# Designing an antibody Fv against a bacterial RidA family protein

The target, a bacterial RidA family protein (residues unprefixed): MGDTIYVAGTVGFEYDTKTISDDPAEQTRQTFRNIESALAEIGSSFSDVVRMITYYTDQNDWDAIGEVLREQLKDVRPVNAGARVGLFDPRKVEISAIAVRKSI

The starting Fv (heavy chain H:, light chain L:, each numbered sequentially): VH: DVQLVESGGGLVQPGGSRKLSCSASGFTFSKFGMHWVRQAPEKGLEWVAYISYESGRIYYADTVKGRFTISRDDPKNTLFLQMTSLRSEDTAMYYCVRDAVYKDGVLEIFWGQGTTLTVSS VL: DIVMTQATSSVPVTPGESVSISCRSSKSLLNSQGSNRLYWFLQRPGQSPQLLIYRASNRASGVPDRFSGSGSGTAFTLTISRLEAEDVGVYYCMQSLQYPLTFGAGTKLELK

Folding the sequences together gives this model.
């Protein structure tokens, strides 16, 4: 079964501007960009992701976060779960992922 | 420095149309969500619309829904507000606002200088 | 929609005094992280609004420590100690818990 890649919990920090959005949807979108970058560094892509766990802090944010998840995952259908947890402010969302790289 | 400069205001007849622009500089425009906020003469602030970066997530105040369209041209660092079916109640100073972000643990919000729209016969 | 209420529309002030401005919300602004999604802005005459306070009690960059915010849930207060002449203008509270974003009607501080 090819290489298994574990993407550690990733938050929506924007490294070029050194900022994090106050908007949970924008944090989620930036989290996806960060995971995509991490996968690309080792020759993988989001199409290799087979499982995700989305950690979030506030029930009021879930509709916005879920909208982004649905948009970002429409072409990739990993096993996905959400869990409400404590994260340090201003982080509202953290995503971990498992990818399986299919070829060398 | 962050700069936001609105333009395109002026006098418009009721039922008319107008497109406002906001030119951004001093930051990576394509990586920030943007708002329009208006202030009628001698009145308070009213949020009008929001557009996220890349996502296409767009929200409108009920008072403008169906008549106003927020959009952005990221290569040109420009935010737009297309307004149609204008009413006298739309008379206001219109501000371009960069969405709130934390930088070094401190929240930042930047406002433009505003452009005035007057809807009158 | 969350209604933001600033019951006082105008307050005559004198430099050096301490003044408080109230804001109430129709719904609790406290999120599950223990943060209140409440902002204070100042609009000086002829200027754009500027951020003073976020999360009910945190000063924005460059805001003097004579400005302080307090309160939680549905009731909030902005306090200006040792008021200066440059502090005149209109103070707005705003909630960022949910769309549509909504402002209070504003409280004007003006010199006596």

Every structure and outcome here was predicted by computer, and none was measured in the laboratory.

## Step 1: H:K103→I

The H:K103→I change was predicted to compromise affinity. Isoleucine lay against T19 as lysine had, but neighboring H:V101 left S21, and hydrogen bonds to E26 and the D22 backbone disappeared. The cost may therefore have been indirect. Lysine stayed.

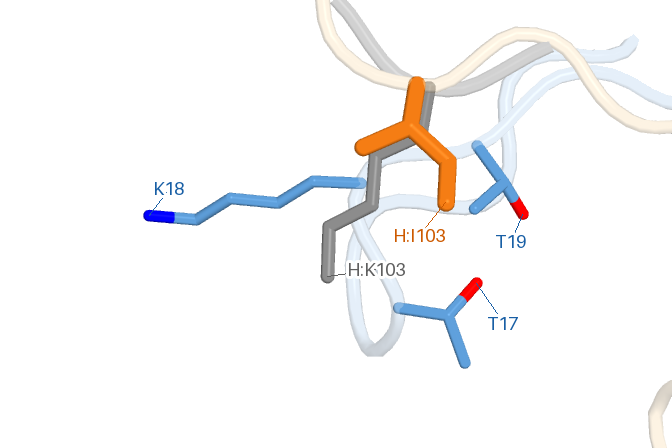
H:K103→I beside T17, K18 and T19, with the old side chain gray, the new one orange and target residues blue. These views use one predicted model apiece and draw its polar contacts as dashes; the text follows the consensus of the predictions, so the two can differ.

## Step 2: H:S52→Y/H:V101→Y/L:S96→T

The modelled interaction with this variant suffered greatly, and it was discarded. Previously, H:S52 had hydrogen-bonded to E26, H:V101 had rested on T19 and S21, and L:S96 had grazed D22. The variant could not be placed reliably. The tyrosines may have crowded the interface, but no single change could be blamed.

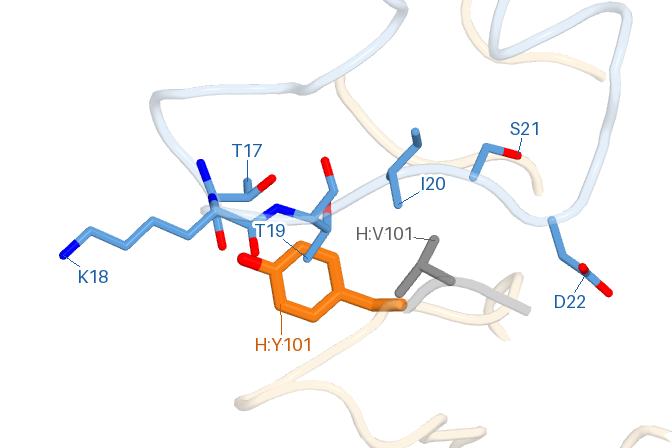
H:V101→Y, overlaid on the earlier pose, near T19 and S21.

## Step 3: L:R37→N

The binder bearing L:R37→N was expected to stick far worse than the running best. Arginine had formed a salt bridge with D22 and hydrogen-bonded to its backbone. With asparagine, no convincing complex emerged, perhaps because this acidic region needed a long, positive side chain. Arginine stayed.

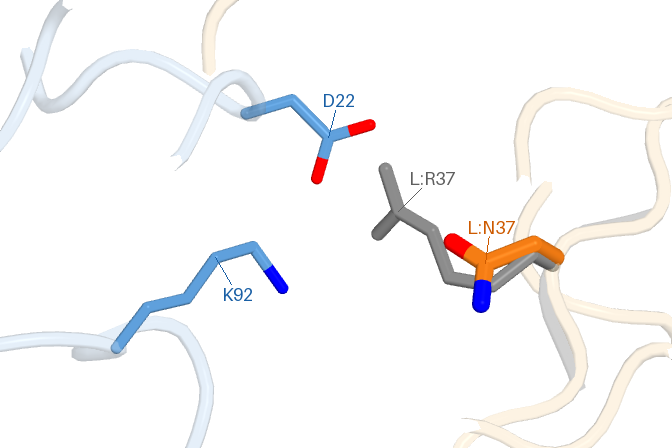
L:R37→N, overlaid on the earlier pose, near D22 and K92.

## Step 4: H:K31→R/L:S96→G/L:Y99→D

For predicted binding, these changes were inconsequential, and none was kept. H:R31 preserved the salt bridge to D16, lost the one to E14 and touched T17. The two light-chain positions gave up only marginal contacts with D22 and D23, so they probably had little to lose.

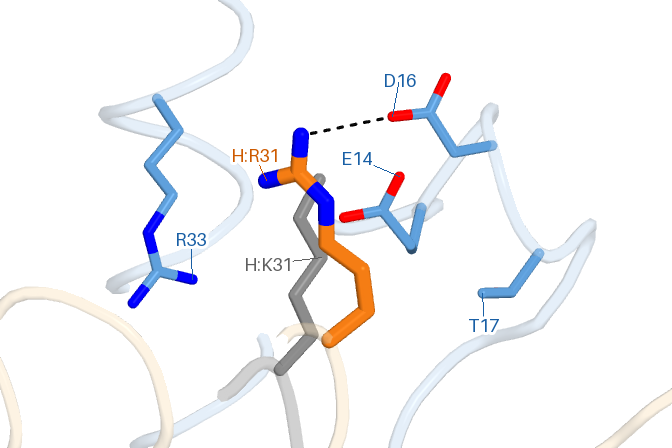
H:K31→R near E14, D16, T17 and R33.

## Step 5: H:Y53→R

The H:Y53→R change greatly boosted predicted affinity and gave a new running best. Like tyrosine, arginine hydrogen-bonded to Q30 and lay against R33, but it added a salt bridge to E14. That attraction plausibly outweighed repulsion from R33. Light-chain contacts also shifted, with L:R37 gaining a salt bridge to D58.

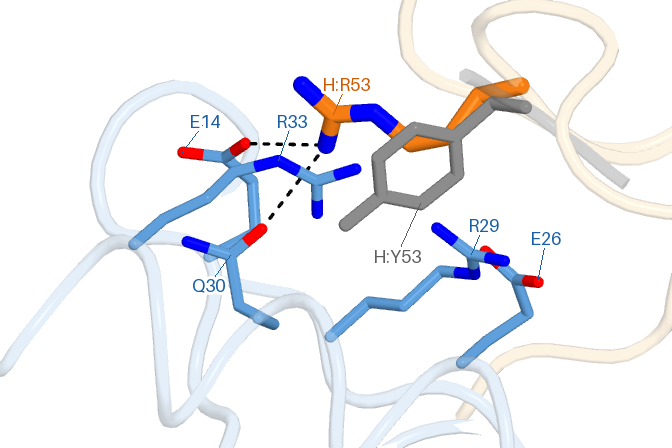
H:Y53→R among E14, Q30 and R33.

## Step 6: L:K27→N/L:Q33→F/L:Y39→Q

The computed interaction with this variant suffered, so it was dropped. L:F33 extended the contact at T57 to V85 and G86, while L:N27, like the lysine before it, made no lasting contact. L:Q39 lost tyrosine's hydrogen bond to D22, a possible cause that was not tested alone.

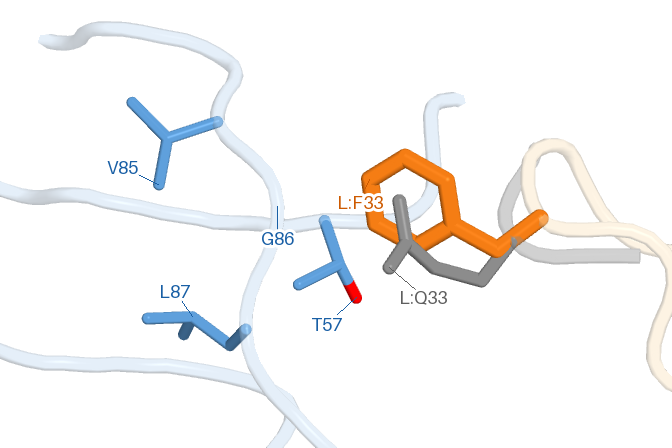
L:Q33→F beside T57, V85 and G86.

## Step 7: H:G56→S/H:Y102→W

The binder bearing this pair was predicted to stick better than the running best, and replaced it. H:S56 turned a glancing contact with R29 into packing and a hydrogen bond. H:W102 kept tyrosine's hydrogen bonds to the I20 backbone and D22, while presenting a larger ring to I20, D22 and P90. Either change could have supplied the gain.

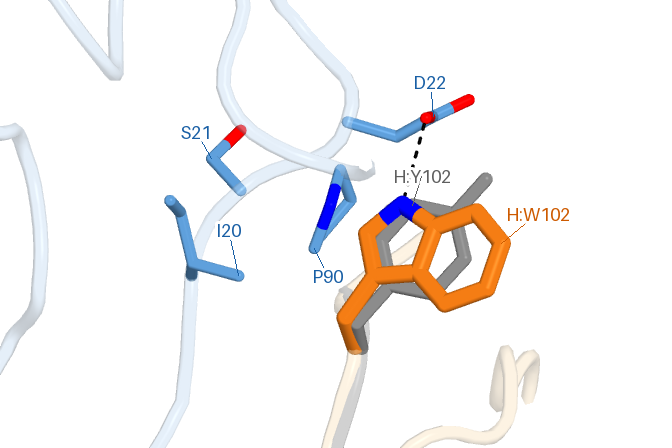
H:Y102→W beside I20, D22 and P90.

## Step 8: H:K31→G/H:E54→R/H:V101→I

For modelled binding, this trio was very harmful and was rejected. H:G31 lost the salt bridges to E14 and D16. H:R54 exchanged a bridge to R33 for one to E71 and brought positive charge near R29. Since H:I101 still touched T19, disrupted charge pairing seemed the likelier explanation.

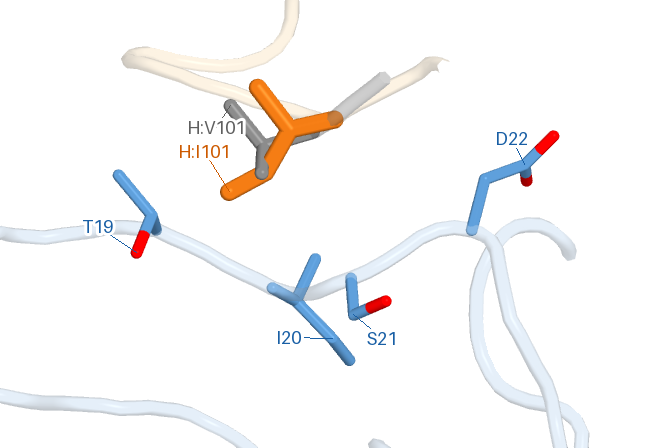
H:V101→I near T19, I20 and S21.

## Step 9: H:A100→M

The H:A100→M change spared predicted affinity but was not adopted. Both residues hydrogen-bonded to D22 backbone to backbone, which probably explained why a longer side chain mattered so little.

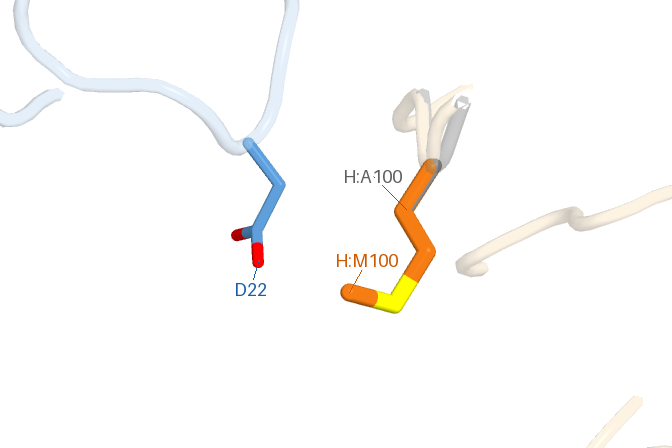
H:A100→M beside D22.

## Step 10: H:E54→D/L:S32→G/L:Y99→R

The predicted interaction with this variant benefited, making it the running best. H:D54 formed salt bridges with both R29 and R33, whereas glutamate had paired only with R33. L:G32 shed serine's side-chain contacts, but its backbone bonded to R84 as well as D58. L:R99 made no stable contact. Better charge pairing may have helped, though the contributions were not separated.

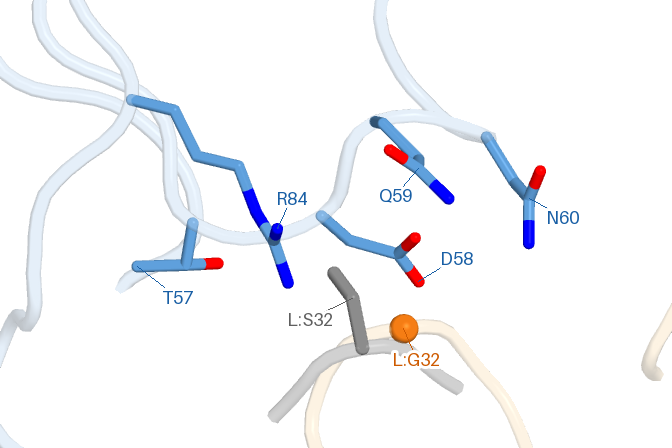
L:S32→G near D58, Q59 and R84.

## Step 11: L:G32→Q/L:R55→Q

The binder bearing both glutamines was expected to stick about as well as the running best, which stood. L:Q32 traded backbone bonds to D58 and R84 for packing there and a bond to the Q59 backbone. L:Q55 held D89 by a hydrogen bond instead of a salt bridge. The new contacts apparently compensated for the old.

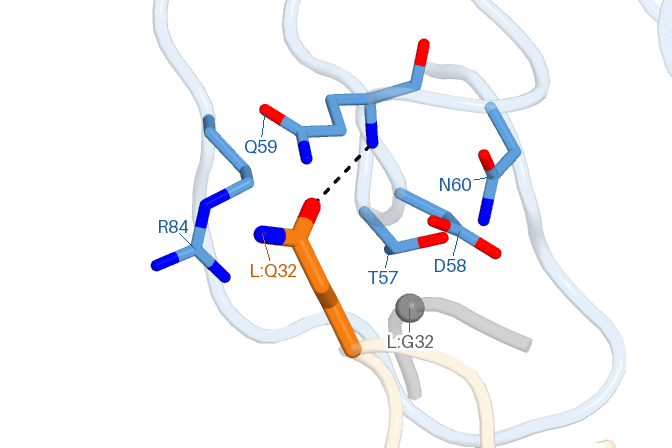
L:G32→Q near D58, Q59 and R84.

## Step 12: H:W102→G

For computed binding, H:W102→G was severely harmful. Removing the ring that had covered I20, D22 and P90 left no dependable bound arrangement. Glycine could in principle still bond to the I20 backbone, so the side chain appeared to be the anchor. Tryptophan stayed.

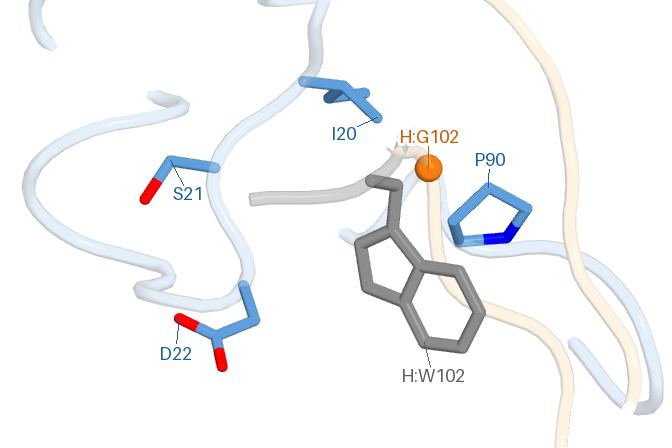
H:W102→G near I20, D22 and P90.

## Step 13: H:L107→H

The H:L107→H change badly compromised predicted affinity and was discarded. Leucine had nestled against D22, whereas the variant's position on the target was uncertain. A rigid, polar ring may have fitted poorly in leucine's space.

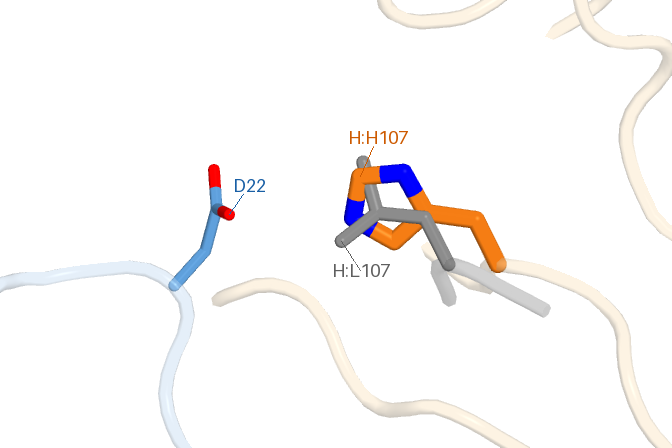
H:L107→H, overlaid on the earlier pose, beside D22.

## Step 14: H:A100→G/H:L107→P

The modelled interaction with this variant suffered, and neither change was kept. H:G100 retained the backbone bond to D22, but H:P107 lost leucine's contact with it. That loss could have been responsible, as could the effects of glycine and proline on loop shape.

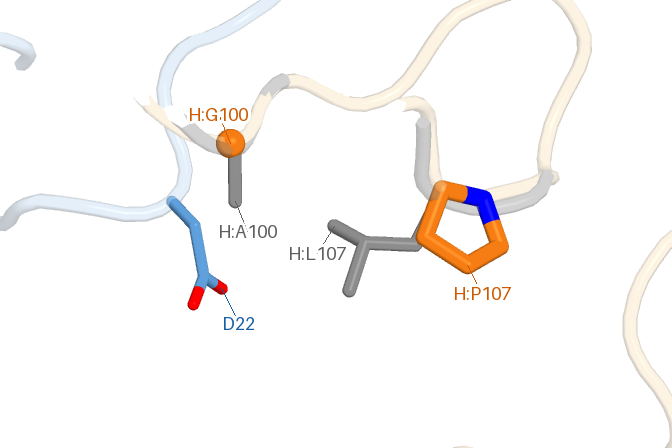
H:A100→G/H:L107→P beside D22.

## Step 15: H:R53→K/H:W102→H/L:R55→T

The binder bearing these changes was predicted to stick far worse than the running best, and was dropped. H:K53 still engaged E14 and Q30 and added E26, H:H102 kept tryptophan's partners, and L:T55 lost D89. The contacts did not fully explain so large a fall, though the smaller ring and the lost bridge may have contributed.

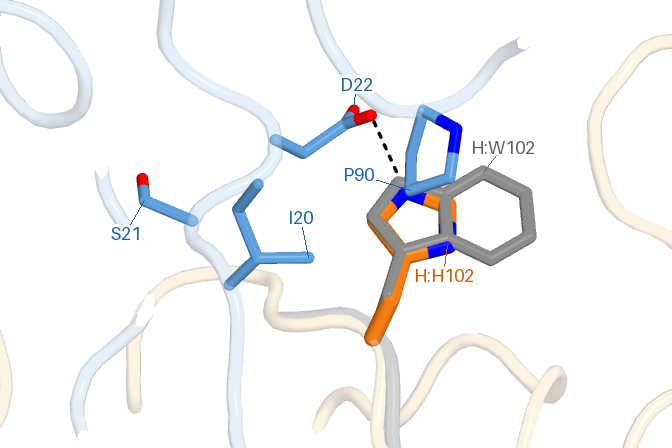
H:W102→H beside I20, D22 and P90.

## Step 16: L:N31→L

For predicted binding, L:N31→L was very harmful, so asparagine stayed. It had only brushed D58, yet the leucine variant found no trustworthy fit. So faint a contact could not explain this, but the loop may have needed a small polar residue.

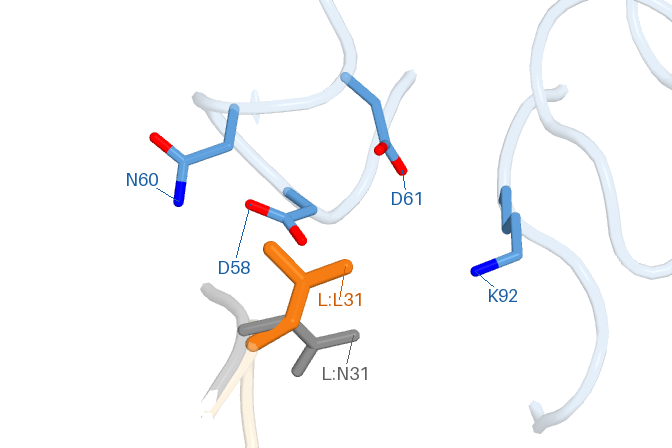
L:N31→L, overlaid on the earlier pose, near D58, N60 and D61.

## Step 17: H:K103→L/L:N31→S

These changes spared computed affinity but were not carried forward. H:L103 touched K18 in addition to T19, suggesting that lysine's charge was dispensable, despite isoleucine's result in step 1. L:S31 skimmed D58 as asparagine had, consistent with a preference for small polar residues. The bridge from L:R37 to D22 vanished without evident net cost.

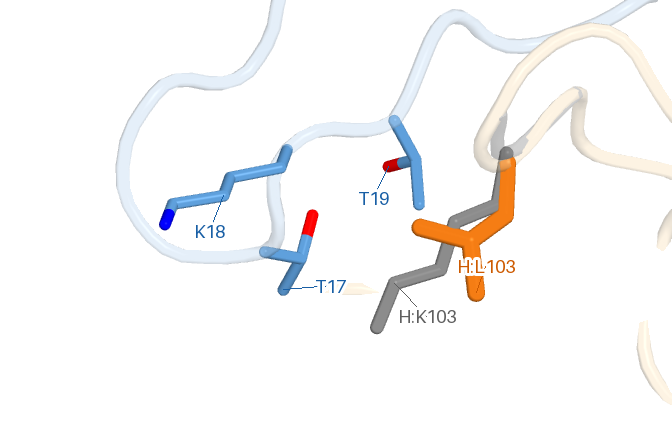
H:K103→L beside K18 and T19.

## Step 18: H:K31→Y/H:V101→N/L:R37→K

The predicted interaction with this variant suffered, and it was rejected. H:Y31 kept lysine's packing but replaced the bridges to E14 and D16 with a hydrogen bond to D16. H:N101 left T19 for the S21 backbone, and L:K37 lost the bridge to D22. Weaker charge pairing was a plausible but untested cause.

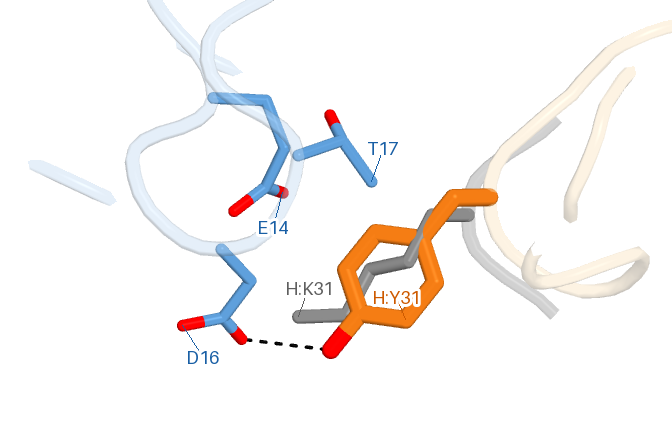
H:K31→Y beside E14, D16 and T17.

## What the target wants from a binder

The overall best design emerged in step 10 and was predicted to bind far better than the start. It carried H:Y53→R/H:E54→D/H:G56→S/H:Y102→W/L:S32→G/L:Y99→R.

Its sequence: VH: DVQLVESGGGLVQPGGSRKLSCSASGFTFSKFGMHWVRQAPEKGLEWVAYISRDSSRIYYADTVKGRFTISRDDPKNTLFLQMTSLRSEDTAMYYCVRDAVWKDGVLEIFWGQGTTLTVSS VL: DIVMTQATSSVPVTPGESVSISCRSSKSLLNGQGSNRLYWFLQRPGQSPQLLIYRASNRASGVPDRFSGSGSGTAFTLTISRLEAEDVGVYYCMQSLQRPLTFGAGTKLELK

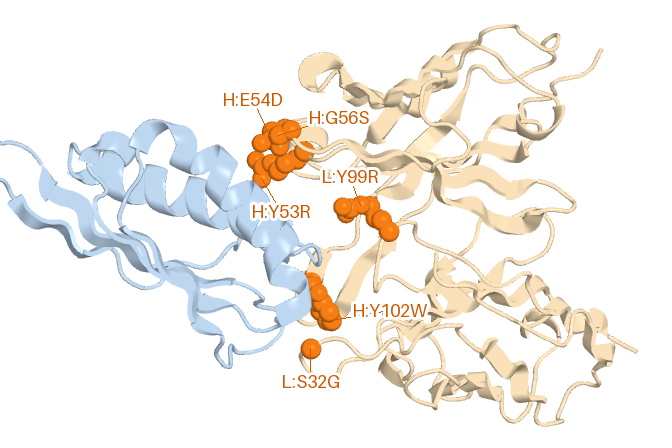
The final complex, with the target pale blue, the binder pale orange and side chains that differ from the start as orange spheres.

The predictions favored surrounding D22 with a large aromatic at H:102, leucine at H:107, arginine at L:37 and probably tyrosine at L:39, while H:100 contributed its backbone. They also favored matching local charge. Arginine at H:53, facing E14, was the only gain traced to a single change. Combined changes suggested a positive residue at H:31 for E14 and D16, and an acidic one at H:54 for R29 and R33.

The predictions disfavored removing the ring at H:102, and placing histidine at H:107, asparagine at L:37 or isoleucine at H:103. They also disfavored leucine at L:31, where a small polar side chain seemed to matter despite scarcely meeting the target.